Substitutions in a minibinder against Csm2

The site on the bacterial type III-A CRISPR-associated protein Csm2 posed a problem of mixed chemistry. Its helical surface set methionine, proline, isoleucine, tyrosine and an exposed glycine among lysines and an arginine, so a binder had to cover nonpolar groups while accommodating positive charge. All structures and outcomes here came from computation and remain unverified by experiment.

Target sequence: MSAKKENKQQGEKKCDRNKFYKEMRDLSLKPTDSAYPDFLLVQTEDFVKDWLNRMTKTQMRNVFELIKDCNSLQDVNMTKPKLIYTAGRLSGEAKNFLLALSKLVTNVENEEDMGALKKFIETVLAYHKYYALN

Starting binder, 93 residues: GEEEISAEEFMRLFSELASEVVKFIIEFEEKGDSDDVEEMFDFFEEFLDEQEETDNPEELLEDFMKKLLKLLKDKDAKKKLEKIYEKFLKAVQ

Computed backbone of the complex, before any changes:
């Protein structure tokens, strides 16, 4: 009985990527939304575990440093072409994640949004350090 | 007399232009002409680094666009890149 359920649990589908990217767009800059804790702490972990584990630690750190080093909205604006450039040199889900991030940065309008963006990518980095295969 | 755009609007348009240019390079690579593509990416990376410190972003952009146009042999690709640049120039005028 238990072995059957555990085998079915292992065979279940991975995190839904399309749903995650929609939630990323809708919630990552809204830390006061009631759905935000589940998004940041559960959904983001599941996505990183299932879909970003093949992104290298160097690749993820470079993305984190790009966002962390922003000090102005002008800096954030220039992350868009930098993320697209980096995505163009990648493949698989790492590429899709960076392209999604390049769209997300255009939603940053103020200091609070920039802080939320930094917290989001910091959270992604933390999960990636745990789940990365290399 | 022409109206001046704000520094904030200029940087938004500048970042959108840079985004359109890198998308252009990626699309060019996907069409299978790879001999010059690595040099285009190298020029773009240099442009990104230099724009952080320049006092004259318009002059830097002009130089960068000229470098890209010199690498392109395909007339349709040149026209597309020129249209991207012309759109930016009209928007910041």
């Amino acid at each position: 009985m238990s072995a059957k359920k555990e085998n079915k649990q292992q065979g279940e589908k991975k995190c839904d990527r399309n749903k995650f990217y929609k939630e990323m767009r809708d919630l990552s800059l809204k830390p006061t939304d009631s759905a935000y804790p589940d998004f940041l702490l559960v959904q983001t972990e599941d996505f990183v575990k299932d879909w970003l584990n093949r992104m290298t630690k160097t690749q993820m750190r470079n993305v984190f440093e790009l966002i962390k080093d922003c000090n102005s909205l002008q800096d954030v604006n220039m992350t868009k072409p930098k993320l697209i450039y980096t995505a163009g040199r990648l493949s698989g889900e790492a590429k899709n994640f960076l392209l999604a991030l390049s769209k997300l940065v255009t939603n940053v309008e103020n200091e609070e949004d920039m802080g939320a963006l930094k917290k989001f990518i910091e959270t992604v980095l933390a999960y990636h350090k745990y789940y990365a295969l290399n | 007399g022409e109206e001046e755009i704000s520094a904030e609007e200029f940087m938004r348009l500048f970042s959108e232009l840079a985004s359109e240019v890198v998308k252009f390079i990626i699309e060019f690579e996907e069409k299978g002409d790879s001999d010059d593509v690595e040099e285009m990416f190298d020029f773009f990376e240099e442009f990104l680094d230099e724009q952080e410190e320049t006092d004259n972003p318009e002059e830097l952009l002009e130089d960068f666009m000229k470098k890209l146009l010199k690498l392109l042999k395909d007339k349709d690709a040149k026209k597309k890149l020129e249209k991207i640049y012309e759109k930016f120039l009209k928007a910041v005028q």

The binder met the site with two helices. Helix 1 ran from target M78 past P81 and I84 to G88, while helix 2 lay against target M78, K82, Y85 and R89. Each mutant was built on the best design so far, the incumbent, and compared with it.

There was reason to expect that K23L made binding stronger. On helix 1, both lysine and leucine rested against target I84. Leucine probably suited that nonpolar neighbour better, and it removed a positive charge facing a basic surface. Elsewhere, binder S15 gained a hydrogen bond to the target N77 backbone and F41 reached target G88, while M11 loosened from target Q74 and M78 and E16 lost its salt bridge to target K80. K23L became the incumbent.

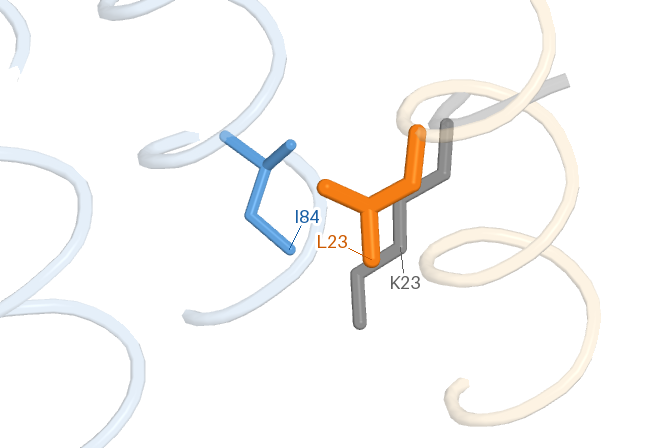
K23L beside target I84, with the old side chain in gray, the new one in orange and target residues in blue, as in all the close-ups. The close-ups each come from a single predicted structure, whose polar contacts are dashed; the description keeps to bonds found in a majority of the models.

The predicted outcome of S15D+E52R was a large loss. Binder S15 had hydrogen-bonded to the target N77 backbone, and E52, on helix 2, had paired with target K82. The mutant could not be placed reliably on the target. Aspartate may have fitted poorly against the backbone, and arginine may have repelled K82, but their effects could not be separated.

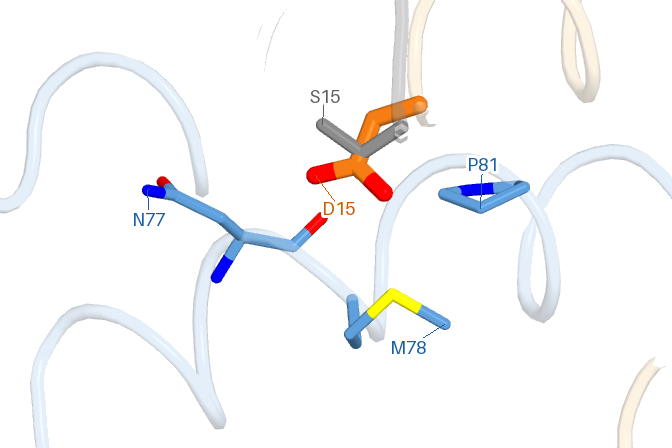
S15D with target N77, M78 and P81.

Checked in silico, E29L looked like a major downgrade. The helix 1 glutamate had only grazed target G88 and R89, and leucine grazed G88 alone. Farther away, binder F14 lost its contact with target M78 and S15 its hydrogen bond. Losing an acid near R89 may have mattered, though such faint local contacts did not explain the size of the drop.

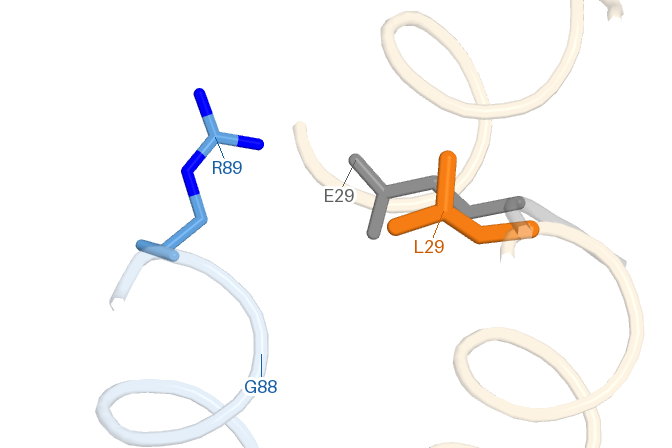
E29L with target G88 and R89.

Against the target, E38D was predicted to perform on par with the incumbent. The shorter acid on helix 2 kept the salt bridge to target R89, whose long, flexible side chain could presumably reach either one. The incumbent kept E38.

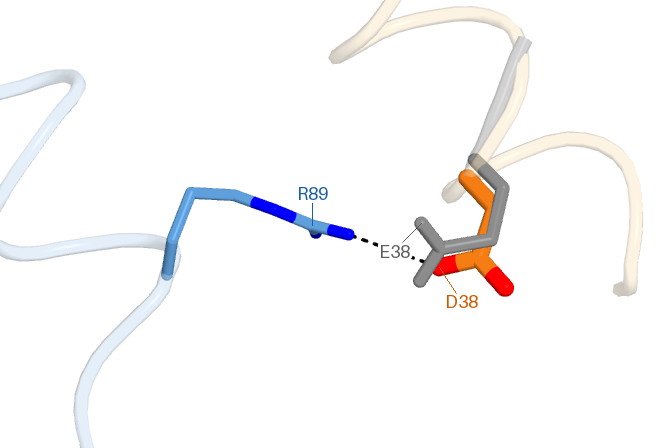
E38D with target R89.

S15N was expected to make binding much weaker. Serine had sat against target N77 and bonded to its backbone, whereas asparagine lay against M78 instead. Binder F14 and Q51 both lost their contacts with that methionine. The inference was that position 15 had little room, and a larger side chain disturbed the packing around it.

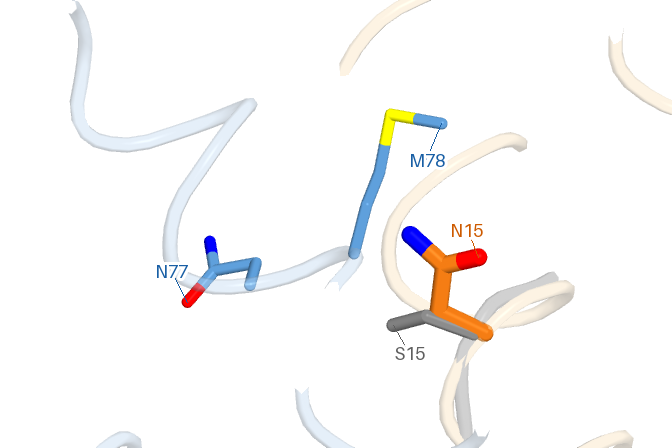
S15N with target N77 and M78.

The computed outcome of S15G+E45K was an improvement. Glycine gave up the serine hydrogen bond and only brushed target N77, M78 and P81. On helix 2, K45 stayed against target Y85 but lacked the hydrogen bond that glutamate had made to it. Neither bond was therefore essential. Glycine may have eased a tight approach, and the lysine's methylene chain could still cover the ring, but neither substitution could be credited alone. Both joined K23L in the incumbent.

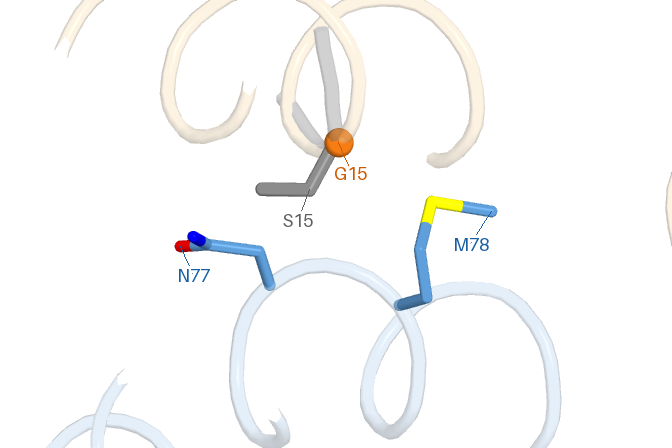
S15G with target N77 and M78.

In silico, F41Y looked like a wash. Tyrosine kept this helix 2 position's contacts with target Y85, G88 and R89 and added a hydrogen bond to the G88 backbone. That bond may only have repaid the cost of taking the hydroxyl out of water. F41 stayed.

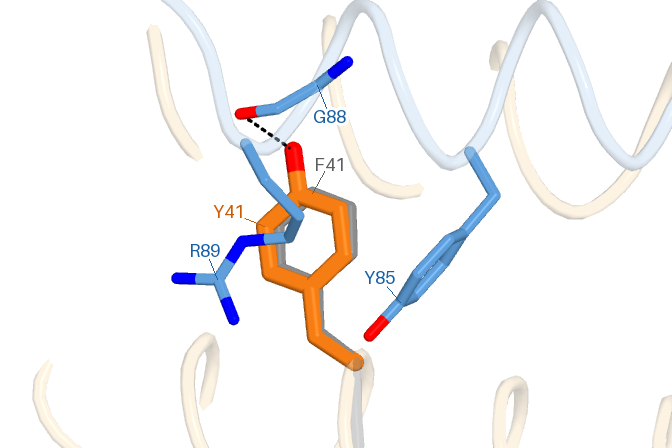
F41Y with target Y85, G88 and R89.

The E52M mutant performed about as well as the incumbent in the model. The salt bridge to target K82 gave way to a glancing methionine contact. The ion pair apparently contributed little, as is common for charges exposed to water. E52 was retained.

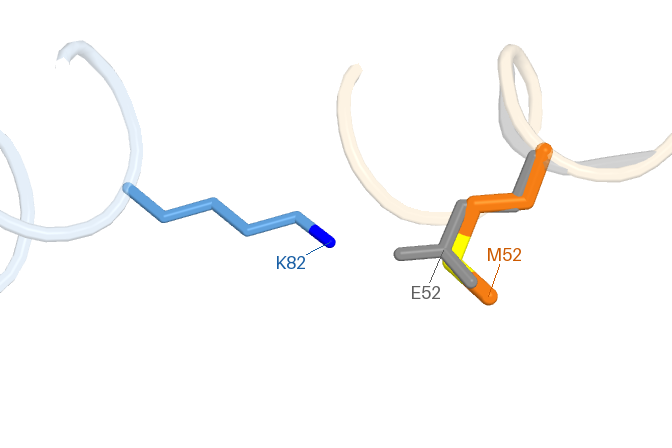
E52M with target K82.

There was reason to expect far weaker binding from E8D+I26E. Early in helix 1, E8 had made no lasting contact, and aspartate just skimmed target Q74 and N77. Binder I26 had covered target G88, whereas glutamate made only faint contact with I84, Y85 and G88. A carboxylate over this largely nonpolar patch was the likelier cause, although it was not tested alone.

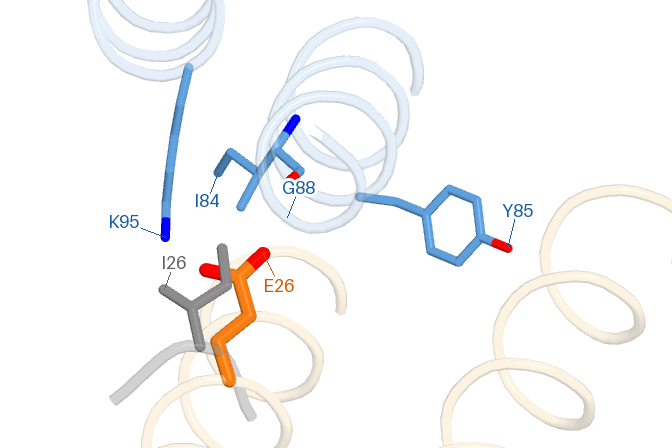
I26E with target I84, Y85, G88 and K95.

For S19Q+I26E, the predicted outcome was a severe loss. Binder S19 had lain against target K80 and I26 against G88, but the mutant gave no trustworthy arrangement of the complex. A second poor result with I26E strengthened the suspicion against that charge and left the effect of the longer glutamine unknown.

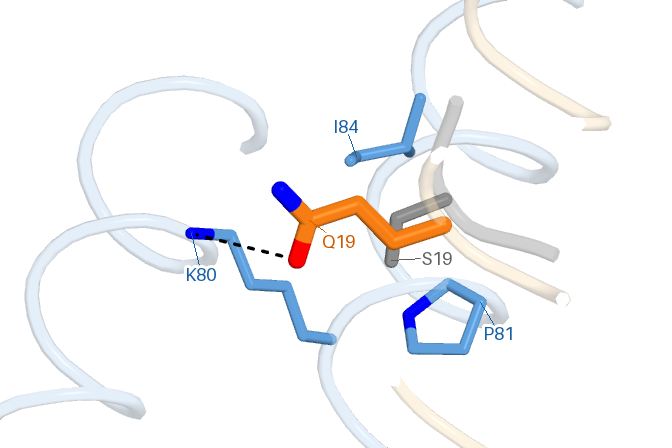
S19Q with target K80, P81 and I84.

Checked computationally, M11R+F14Y looked like a steep downgrade. On helix 1, M11 had been in slight contact with target N77 and M78, and arginine instead hydrogen-bonded to Q74. At binder position 14, phenylalanine had rested firmly on target M78, which tyrosine hardly reached. The new bond may have come at the expense of that nonpolar packing.

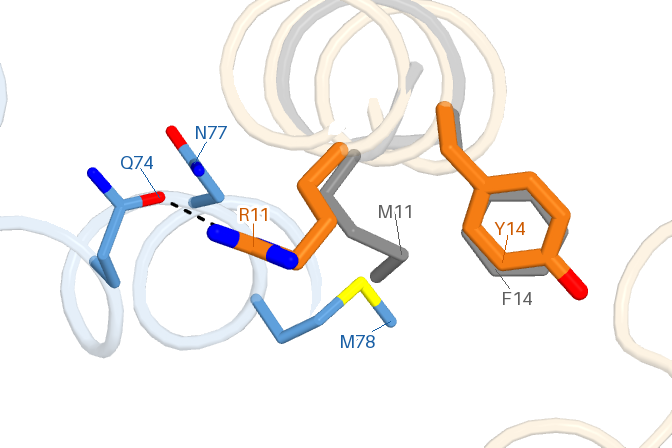
M11R+F14Y with target Q74, N77 and M78.

Against the target, F14Y+F44T was modelled as level with the incumbent. This time Y14 held its contact with target M78. On helix 2, threonine met target Y85 as phenylalanine had, and binder L48 gained a contact with target P81. Tyrosine at 14 was thus tolerable in this setting, suggesting that the preceding loss involved M11R, alone or in combination. Neither F14Y nor F44T was kept.

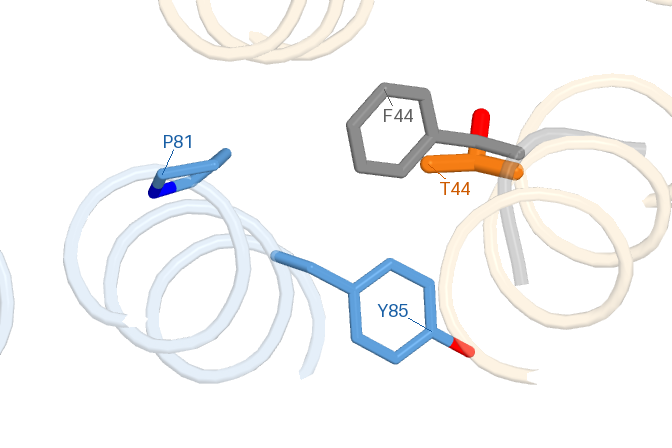
F44T with target P81 and Y85.

V22L+F41M was expected to weaken binding. On helix 1, V22 had sat against target I84 and Y85, and leucine extended to P81 as well. Methionine kept the contacts of F41 with target Y85, G88 and R89, and binder D42 gained a salt bridge to R89. These added contacts did not explain the decline. Crowding by leucine or the flexibility of methionine might have.

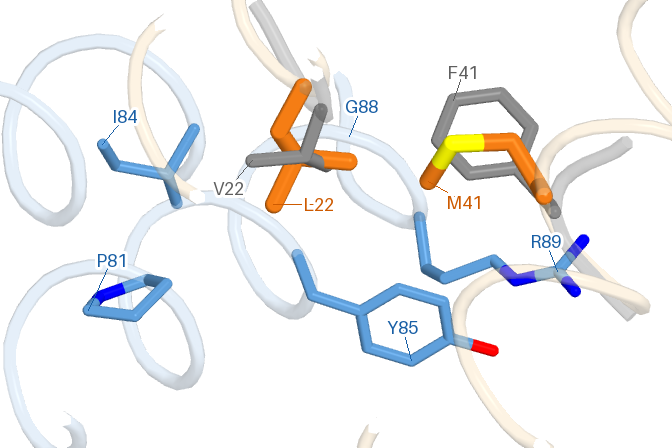
V22L+F41M with target P81, I84, Y85, G88 and R89.

The computed outcome of A18W was a large loss. The helix 1 alanine had sat directly against target P81, and tryptophan touched both P81 and M78. The indole was probably too bulky for a spot where a methyl group let the helices lie close.

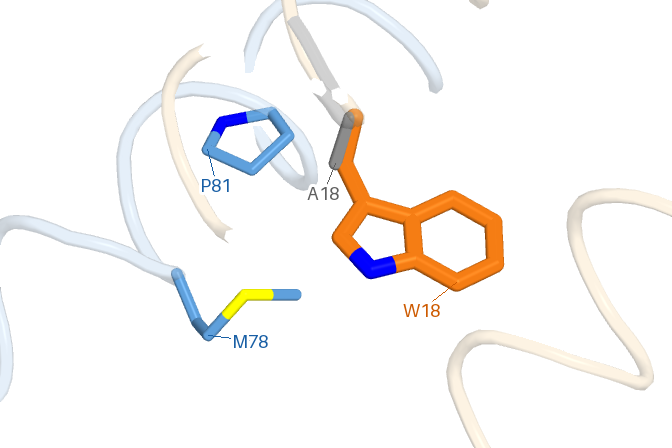
A18W with target M78 and P81.

Checked in silico, F41L looked neutral. Leucine touched target Y85, G88 and R89 just as phenylalanine had, and the salt bridge from binder D42 to R89 appeared again. Position 41 evidently did not require a ring, which shifted suspicion toward V22L in the earlier pair without isolating it. The incumbent was unchanged.

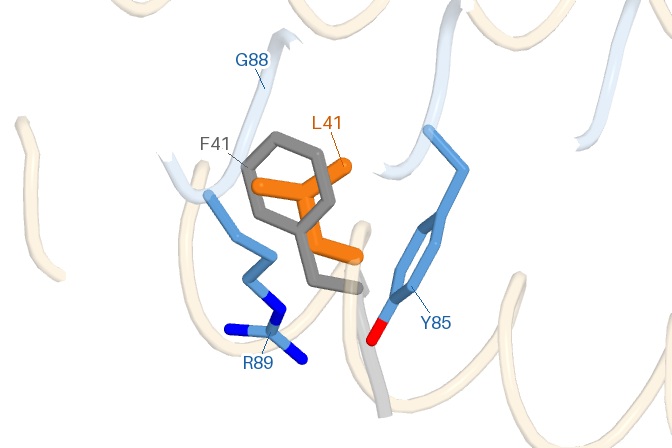
F41L with target Y85, G88 and R89.

The I26F+F44L mutant was predicted to perform far worse than the incumbent. Position 26 still met target G88 and position 44 still met target Y85, so the contacts gave no explanation. Since 44 had accepted threonine in another pair, a poor fit of the rigid ring at 26 seemed the more plausible cause.

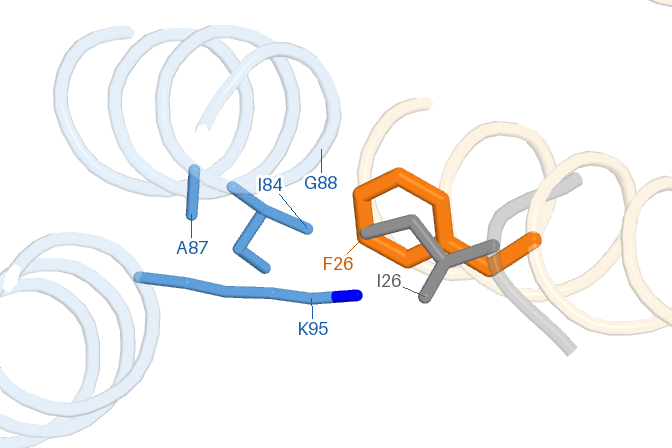
I26F with target I84, A87, G88 and K95.

There was reason to expect that M11Y left binding neither stronger nor weaker. Methionine had brushed target N77 and M78, and tyrosine brushed only N77. Position 11 seemed to lie at the rim, where a neutral ring made little difference. M11 stayed.

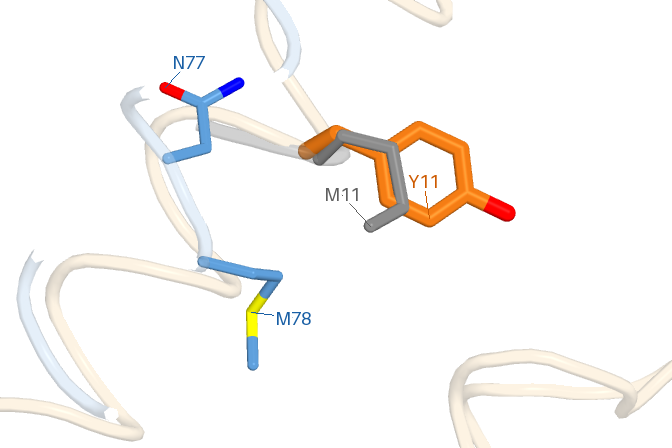
M11Y with target N77 and M78.

The best design overall was S15G+K23L+E45K. It had a confidently modelled interface and was predicted to bind far better than the starting binder.

Final sequence: GEEEISAEEFMRLFGELASEVVLFIIEFEEKGDSDDVEEMFDFFKEFLDEQEETDNPEELLEDFMKKLLKLLKDKDAKKKLEKIYEKFLKAVQ

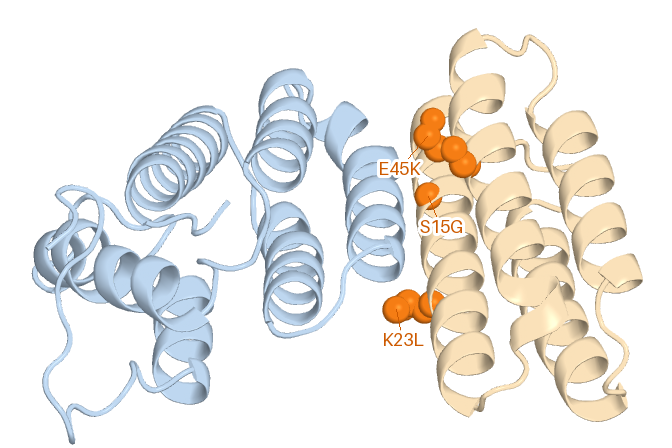
The whole final complex, with the target in pale blue, the binder in pale orange and the side chains that differ from the start as orange spheres.

Overall, the predictions favored a close, largely nonpolar fit along helix 1, with F14 on target M78, a small A18 on P81, V22 on I84 and Y85, L23 on I84 and I26 over G88. Binder position 15 did best when small, as glycine in company with K45, and S19 lay against target K80. On helix 2, positions 41, 44, 45 and 48 covered target Y85, with phenylalanine, tyrosine or leucine serving about equally at 41. Around this core, E30 paired with target K95, either acid at 38 paired with R89, and the pairing of E52 with K82 appeared dispensable.

The predictions argued against asparagine at binder position 15, tryptophan at 18 and leucine in place of E29. Less certainly, because they came only in pairs, they also disfavored arginine at 11, aspartate at 15, leucine at 22, and glutamate or phenylalanine at 26. Side chains sized to the available space were favored over those that simply added a hydrogen bond or another contact.